Designing a minibinder against a bacterial SDR family oxidoreductase

The site on this bacterial SDR family oxidoreductase combines strand and helix, with nonpolar side chains lying among charged ones. A binder has to cover the oily surfaces while compensating any polar group that it takes away from water.

Target sequence: MDILVNNAGVNIRKPIEEFDEASWDLVQDTNLKAPFLCSRAVARPMKEQQYGRVINLSSMLGLVALPERSAYCSSKGGVIQLTKVLALEWAPYNINVNALCPGPFATELNTVVMNNPQANQLFLNHIALGRWGRPEELGPVIIFLASEASSFMTGAALVVDGGWTAE

Starting binder, 87 residues: SLLDKAKKVLKALKDDGISDVEIEKDEDGNLVKVFFKAKNLQVEIIGARKADGTTVIVPNVFPADENDPDQDKKLLKAIEKAVKILN

In silico complex, binder last:
């Protein structure tokens, strides 16, 4: 096992007082527990071979927040901290562990926001580049994190968000 | 082989009571997909071997059409087991 890409994500939006425990657990189990379980599954093989690359899909919402996303933001923040811990534990074994933190990309998950003119404009106002990211702009970043080009990079949260979190 | 490991995943998941497990492979045998789902979650585990011998595993977890929290716990356990076997 050389490369693990933890690509899990679900979002449920509710004000905190309306958040049922089942919805909360679904978000946490998907976004945070699944990367933990998969990382645990590869730990011994990667340590034995003295090589690994682990890429955890977090979000810009692991670094900053939006209302009604308490479960999502906390789960994605947890992924960033999990990434740091594993990077420190696994560095002696030549295993790099990094998080990718995408901002607003033009994906199927965001079609509701993109198709609502008011919501779309609010998002565009926060994106310094003035546009949604294109899904093909993420693939090369994942390849970079999986390659020797990032060999000195571990425990990082690499942000690709059109400048959203810069301000 | 990658297919032999995928068949072991199929057996292990069926033994754990996960009945809707499907396996797909490419024509060259360098890529295998293991699909299973419950009411709340869909899981796709991609195992790939590149030409240079590099191995990649991509567990994709995303929402299903229905919600059942008890099935989600079974899927999470199944993900870890499947990744161990494919490794």
């Amino acid at each position: 096992m050389d490369i693990l890409v933890n690509n899990a994500g679900v979002n449920i939006r509710k004000p905190i007082e309306e958040f049922d425990e089942a919805s909360w657990d679904l978000v946490q189990d998907t976004n945070l527990k699944a990367p933990f379980l998969c990382s645990r599954a590869v730990a011994r093989p990667m340590k034995e071979q003295q090589y690994g690359r682990v890429i955890n899909l977090s979000s810009m919402l692991g670094l900053v927040a939006l209302p009604e996303r308490s479960a999502y933001c906390s789960s994605k923040g947890g992924v960033i901290q999990l990434t740091k811990v594993l990077a420190l534990e696994w560095a002696p074994y030549n295993i790099n562990v990094n998080a990718l933190c995408p901002g607003p990309f033009a994906t199927e998950l965001n079609t509701v926001v993109m198709n609502n003119p008011q919501a779309n404009q609010l998002f565009l106002n926060h994106i310094a580049l003035g546009r949604w990211g294109r899904p093909e702009e993420l693939g090369p970043v994942i390849i970079f994190l999986a390659s020797e080009a990032s060999s000195f990079m571990t425990g990082a949260a690499l942000v690709v968000d059109g400048g959203w979190t810069a301000e | 082989s990658l297919l032999d490991k995928a068949k072991k995943v199929l057996k292990a998941l069926k033994d754990d009571g996960i009945s809707d497990v499907e396996i797909e492979k490419d024509e060259d045998g360098n890529l295998v997909k293991v699909f299973f789902k419950a009411k709340n979650l869909q899981v796709e585990i991609i195992g790939a071997r590149k030409a240079d011998g590099t191995t990649v595993i991509v567990p994709n977890v995303f929402p299903a059409d229905e919600n059942d929290p008890d099935q989600d716990k079974k899927l999470l356990k199944a993900i870890e087991k499947a990744v161990k076997i494919l490794n």

Every structure and every change in binding described here is a computational prediction, and none was measured in the lab. Each step makes substitutions in the current lead, the best binder so far, and is judged against it. The first lead is the starting design, which cannot be placed reliably on the target.

1. The variant with arginine in place of Pro59 is predicted to be a weaker binder than the current lead. The position lies in the binder's fourth strand, but neither version docks convincingly, so there are no contacts to explain the loss. Proline stays.

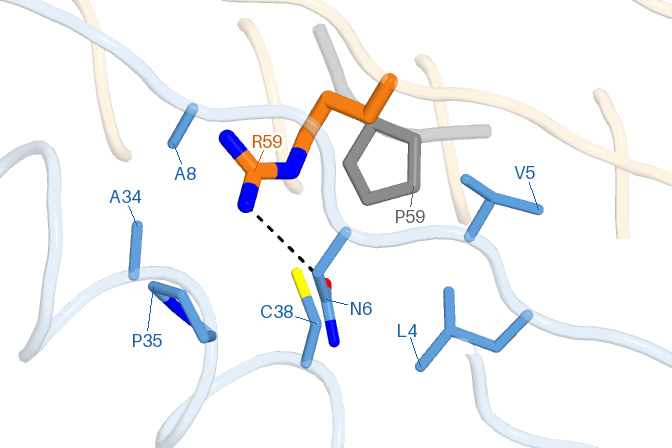
Arginine (orange) in place of Pro59 (gray), with target residues in blue, including Leu4, Asn6, Ala34 and Cys38. Only one of the repeated predictions is pictured each time, with dashes for its possible hydrogen bonds; the text goes by what most predictions agree on, which may be fewer bonds.

2. With methionine in place of Thr54, the binder is expected to hold the target about as before. This is another fourth-strand position, and the binding mode remains uncertain with either side chain. The substitution is not kept.

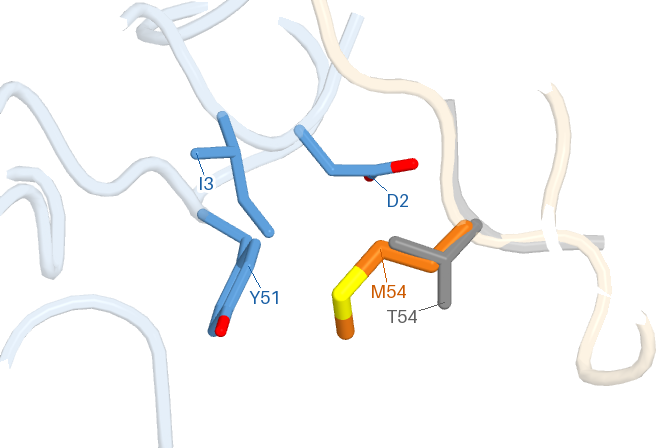
Methionine in place of Thr54, with target Asp2, Ile3 and Tyr51.

3. With leucine in place of Gly53 and isoleucine in place of Thr54, predicted affinity goes down. Both add nonpolar bulk to the fourth strand without producing a well-defined complex. Neither can be blamed individually, and both are dropped.

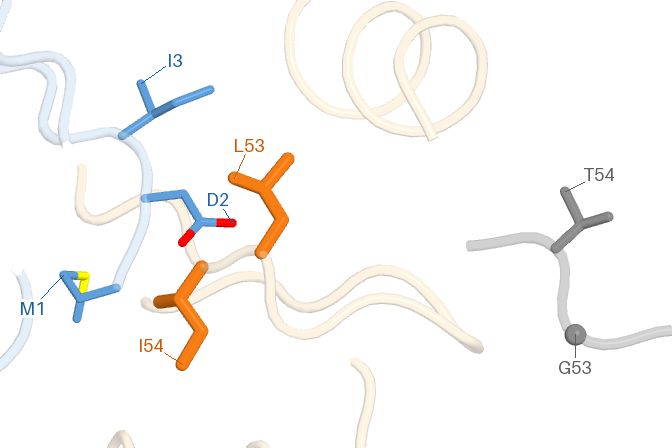
Leucine in place of Gly53 and isoleucine in place of Thr54, the old binder overlaid on the new pose, with target Met1, Asp2 and Ile3.

4. When leucine is put in place of Asn60 and glutamine in place of Leu76, modelled binding weakens. The fourth strand loses an amide and the second helix gains one, but the docking is still too uncertain to interpret. The starting design remains the lead.

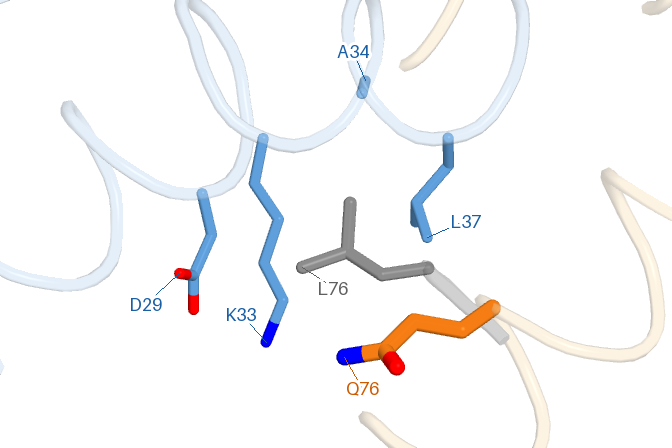
Glutamine in place of Leu76, with target Asp29, Lys33, Ala34 and Leu37.

5. Valine in place of Pro69, with alanine in place of Asn87, gives a large improvement in predicted affinity. The binder now has a definite position on the target. Its Val69, in a loop, lies against target Ala22, Ser23 and Leu26, while its terminal Ala87 meets target Met1. Compact nonpolar side chains plausibly suit both patches, although this step cannot divide the credit. Both are carried forward.

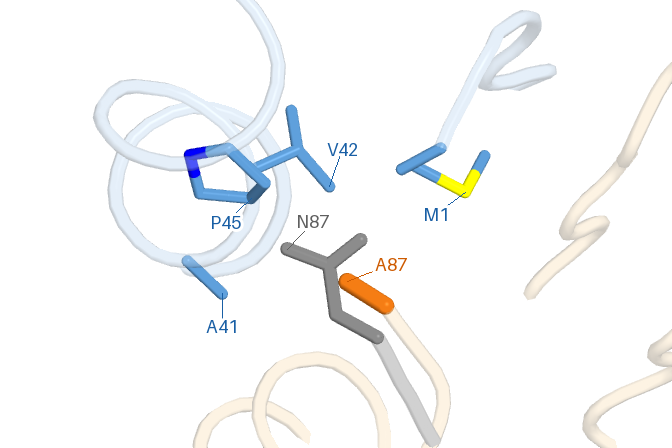
Alanine in place of Asn87, with target Met1, Ala41, Val42 and Pro45.

6. The variant with isoleucine in place of Val61 and valine in place of Ile79 is computed to be a stronger binder. In the fourth strand, Ile61 keeps valine's packing against target Ala8 and Thr30 and adds main-chain hydrogen bonds with target Asn7 and Gly9. Position 79, in the second helix, only grazes target Cys38 before and after. Better strand pairing is the likely gain, but either substitution could have let the backbone settle. Both join the lead.

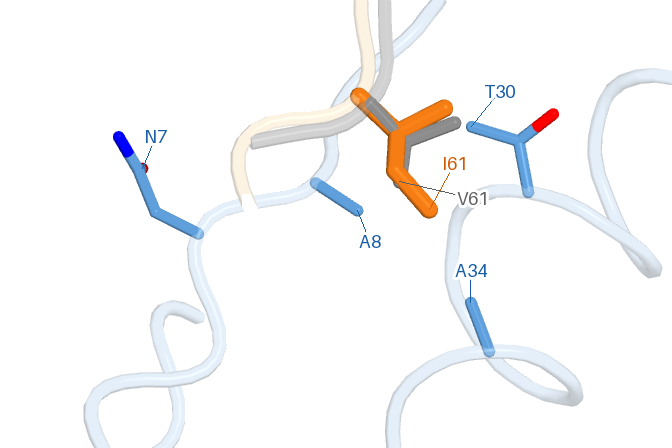
Isoleucine in place of Val61, with target Asn7, Ala8, Thr30 and Ala34.

7. With leucine in place of Val58 and methionine in place of Gln71, the design is predicted to bind much as before. Strand position 58 still rests on target Val5, and loop position 71 on target Leu26. The added hydrophobic surface finds no new partner, which may be why it buys nothing. The lead is unchanged.

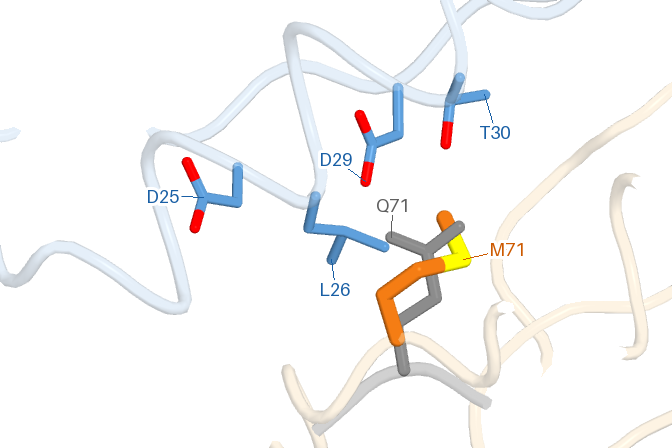
Methionine in place of Gln71, with target Asp25, Leu26, Asp29 and Thr30.

8. With threonine in place of Val69, computed affinity falls sharply. In the current lead, this loop valine lightly brushes target Ile12, Ala22, Ser23 and Leu26, whereas threonine reaches only Ala22. The two side chains are nearly the same shape, so the hydroxyl may be unwelcome on this largely nonpolar patch. Binder Asn40 and Leu41 pick up contacts with target Leu26 and Thr30, respectively, without compensating. Valine stays.

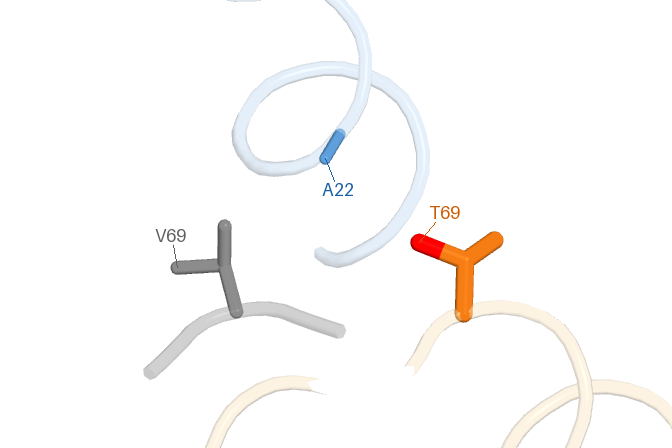
Threonine in place of Val69, the old binder overlaid on the new pose, with target Ala22.

9. When alanine is put in place of Val79 and threonine in place of Ala87, binding is expected to weaken greatly. Helix position 79 loses its slight contact with target Cys38. Terminal Thr87 keeps target Met1 and adds Pro45, and binder Asp72 comes against target Leu26. Alanine may leave the helix underpacked, or threonine may crowd the terminus, but the contacts do not settle which. Neither is kept.

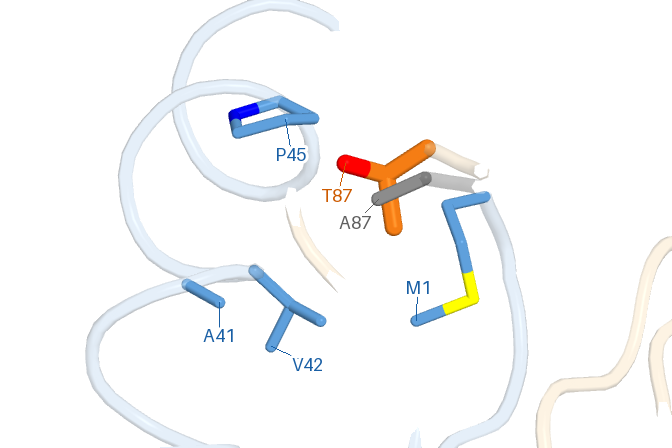
Threonine in place of Ala87, with target Met1, Ala41, Val42 and Pro45.

10. Valine in place of Lys77, with methionine in place of Glu80, brings a steep decline in predicted affinity. Both sit in the second helix, where position 77 has no lasting target contact in either form. Binder Glu80 lies against target Leu37 and forms a salt bridge with target Arg40, and methionine preserves only the packing. The lost charge pair is the natural suspect, though it is not tested alone. New contacts from binder Asn40 to target Leu26 and binder Val83 to target Cys38 do not rescue the variant, and it is dropped.

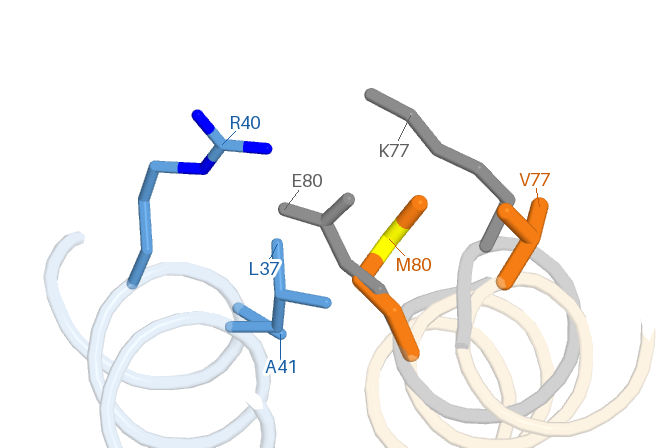
Valine in place of Lys77 and methionine in place of Glu80, with target Leu37, Arg40 and Ala41.

11. The variant with proline in place of Val69 is modelled as a far weaker binder. Like threonine, proline keeps only a faint touch on target Ala22 and gives up Ile12, Ser23 and Leu26, while binder Asn40 and Leu41 again meet target Leu26 and Thr30. This reversal of half of step 5 shows that valine matters in its own right, perhaps by seating the loop on that patch. It is retained.

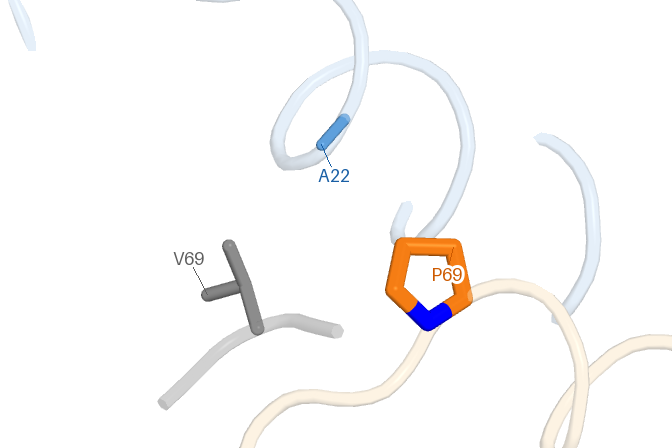
Proline in place of Val69, the old binder overlaid on the new pose, with target Ala22.

12. With histidine in place of Val83 and arginine in place of Lys84, the binder is predicted to hold the target much more loosely. In the second helix, position 83 shifts from target Ala41 to Cys38. Binder Arg84 presses on target Ala41, which lysine only skimmed, and brings its positive charge close to target Arg40. Binder Pro59 gains contact with target Asn6, but binder Ile61 loses its main-chain hydrogen bond with target Asn7. Repulsion and disturbed strand pairing could both contribute. The lead stands.

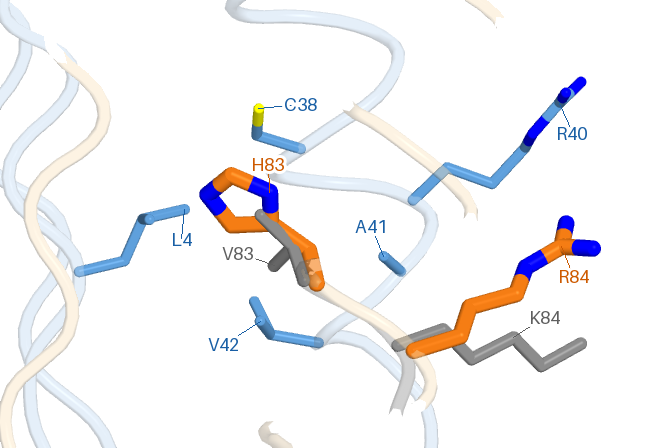
Histidine in place of Val83 and arginine in place of Lys84, with target residues including Cys38, Arg40 and Ala41.

13. With alanine in place of Asn40, predicted affinity rises substantially. In the lead, this loop asparagine has no consistent target contact, whereas alanine sits against target Leu26. Asparagine also reached that leucine in steps 8, 10 and 11, so proximity alone seems insufficient. A methyl group probably suits the spot because it packs without the cost of desolvating an amide. This variant becomes the lead.

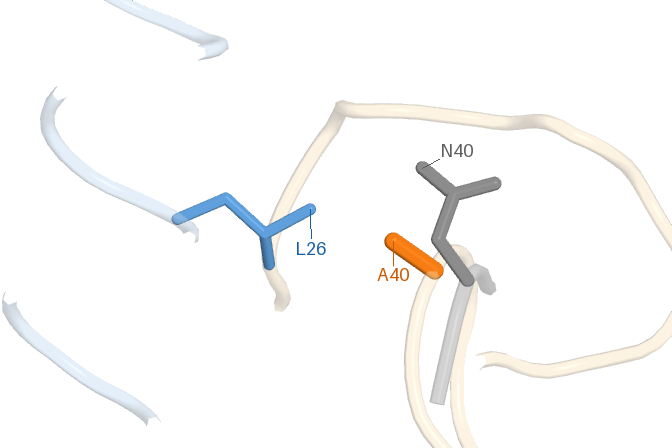
Alanine in place of Asn40, with target Leu26.

14. When methionine is put in place of Pro59, binding is expected to remain about the same. Both residues make a main-chain hydrogen bond with target Asn7 and touch target Cys38. Methionine, which has the backbone NH that proline lacks, also pairs with target Val5, and it trades target Leu4 for Asn6, Ala8, Ala34 and Pro35. Binder Leu76 and Val83 gain contacts with target Leu37 and Cys38, respectively. The contacts do not explain why all this yields no benefit. Proline stays.

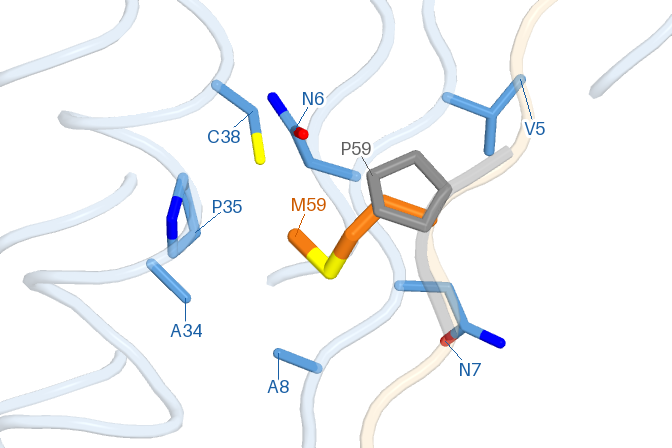
Methionine in place of Pro59, with target residues including Val5, Asn7, Ala34 and Cys38.

15. Serine in place of Phe62, with asparagine in place of Asp72, gives a large decline in computed affinity. Strand position 62 just reaches target Gly9 either way. In the loop, Asp72 has no stable target contact, but Asn72 settles on target Leu26 while binder Gln71 loses its hold there. The loop may have rearranged, or the aromatic ring may have supported the binder's own fold. Both substitutions are discarded.

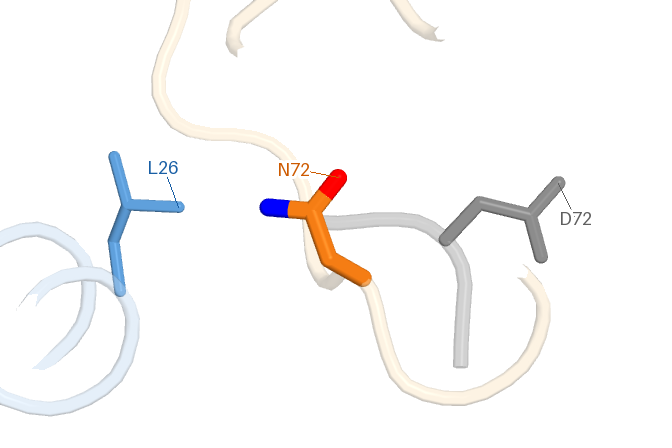
Asparagine in place of Asp72, with target Leu26.

The best design is the lead from step 13, carrying Ala40, Ile61, Val69, Val79 and Ala87. Its interface is modelled with confidence, and it is predicted to bind far better than the start.

Final sequence: SLLDKAKKVLKALKDDGISDVEIEKDEDGNLVKVFFKAKALQVEIIGARKADGTTVIVPNIFPADENDVDQDKKLLKAVEKAVKILA

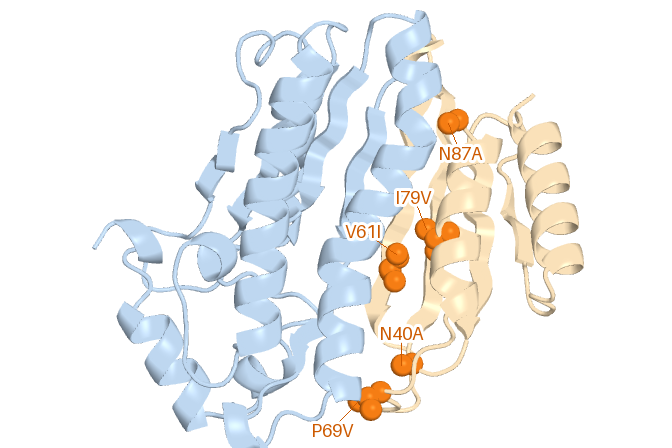
The final complex, with the target pale blue, the binder pale orange and side chains that differ from the start as orange spheres.

The predictions favor a binder whose fourth strand pairs with the target backbone from Asp2 to Gly9, through binder Thr55, Ile57, Pro59 and Ile61, with mostly nonpolar side chains packing alongside. The second helix covers the neighboring target helix, placing binder Leu76 against target Asp29 and Lys33, an acidic Glu80 by target Arg40, and a compact Val83 on target Ala41. A small binder Ala87 meets target Met1, and binder Gln71 hydrogen-bonds to target Asp29.

The clearest individual preferences lie around target Leu26, where the predictions favor alanine at binder position 40 and valine at 69, and disfavor threonine or proline at 69. Paired substitutions suggest, less firmly, avoiding loss of the acid at 80, histidine at 83 with arginine at 84, alanine at 79 with threonine at 87, and serine at 62 with asparagine at 72. Larger hydrophobic side chains at 58 or 59 bring no predicted advantage in the variants tried.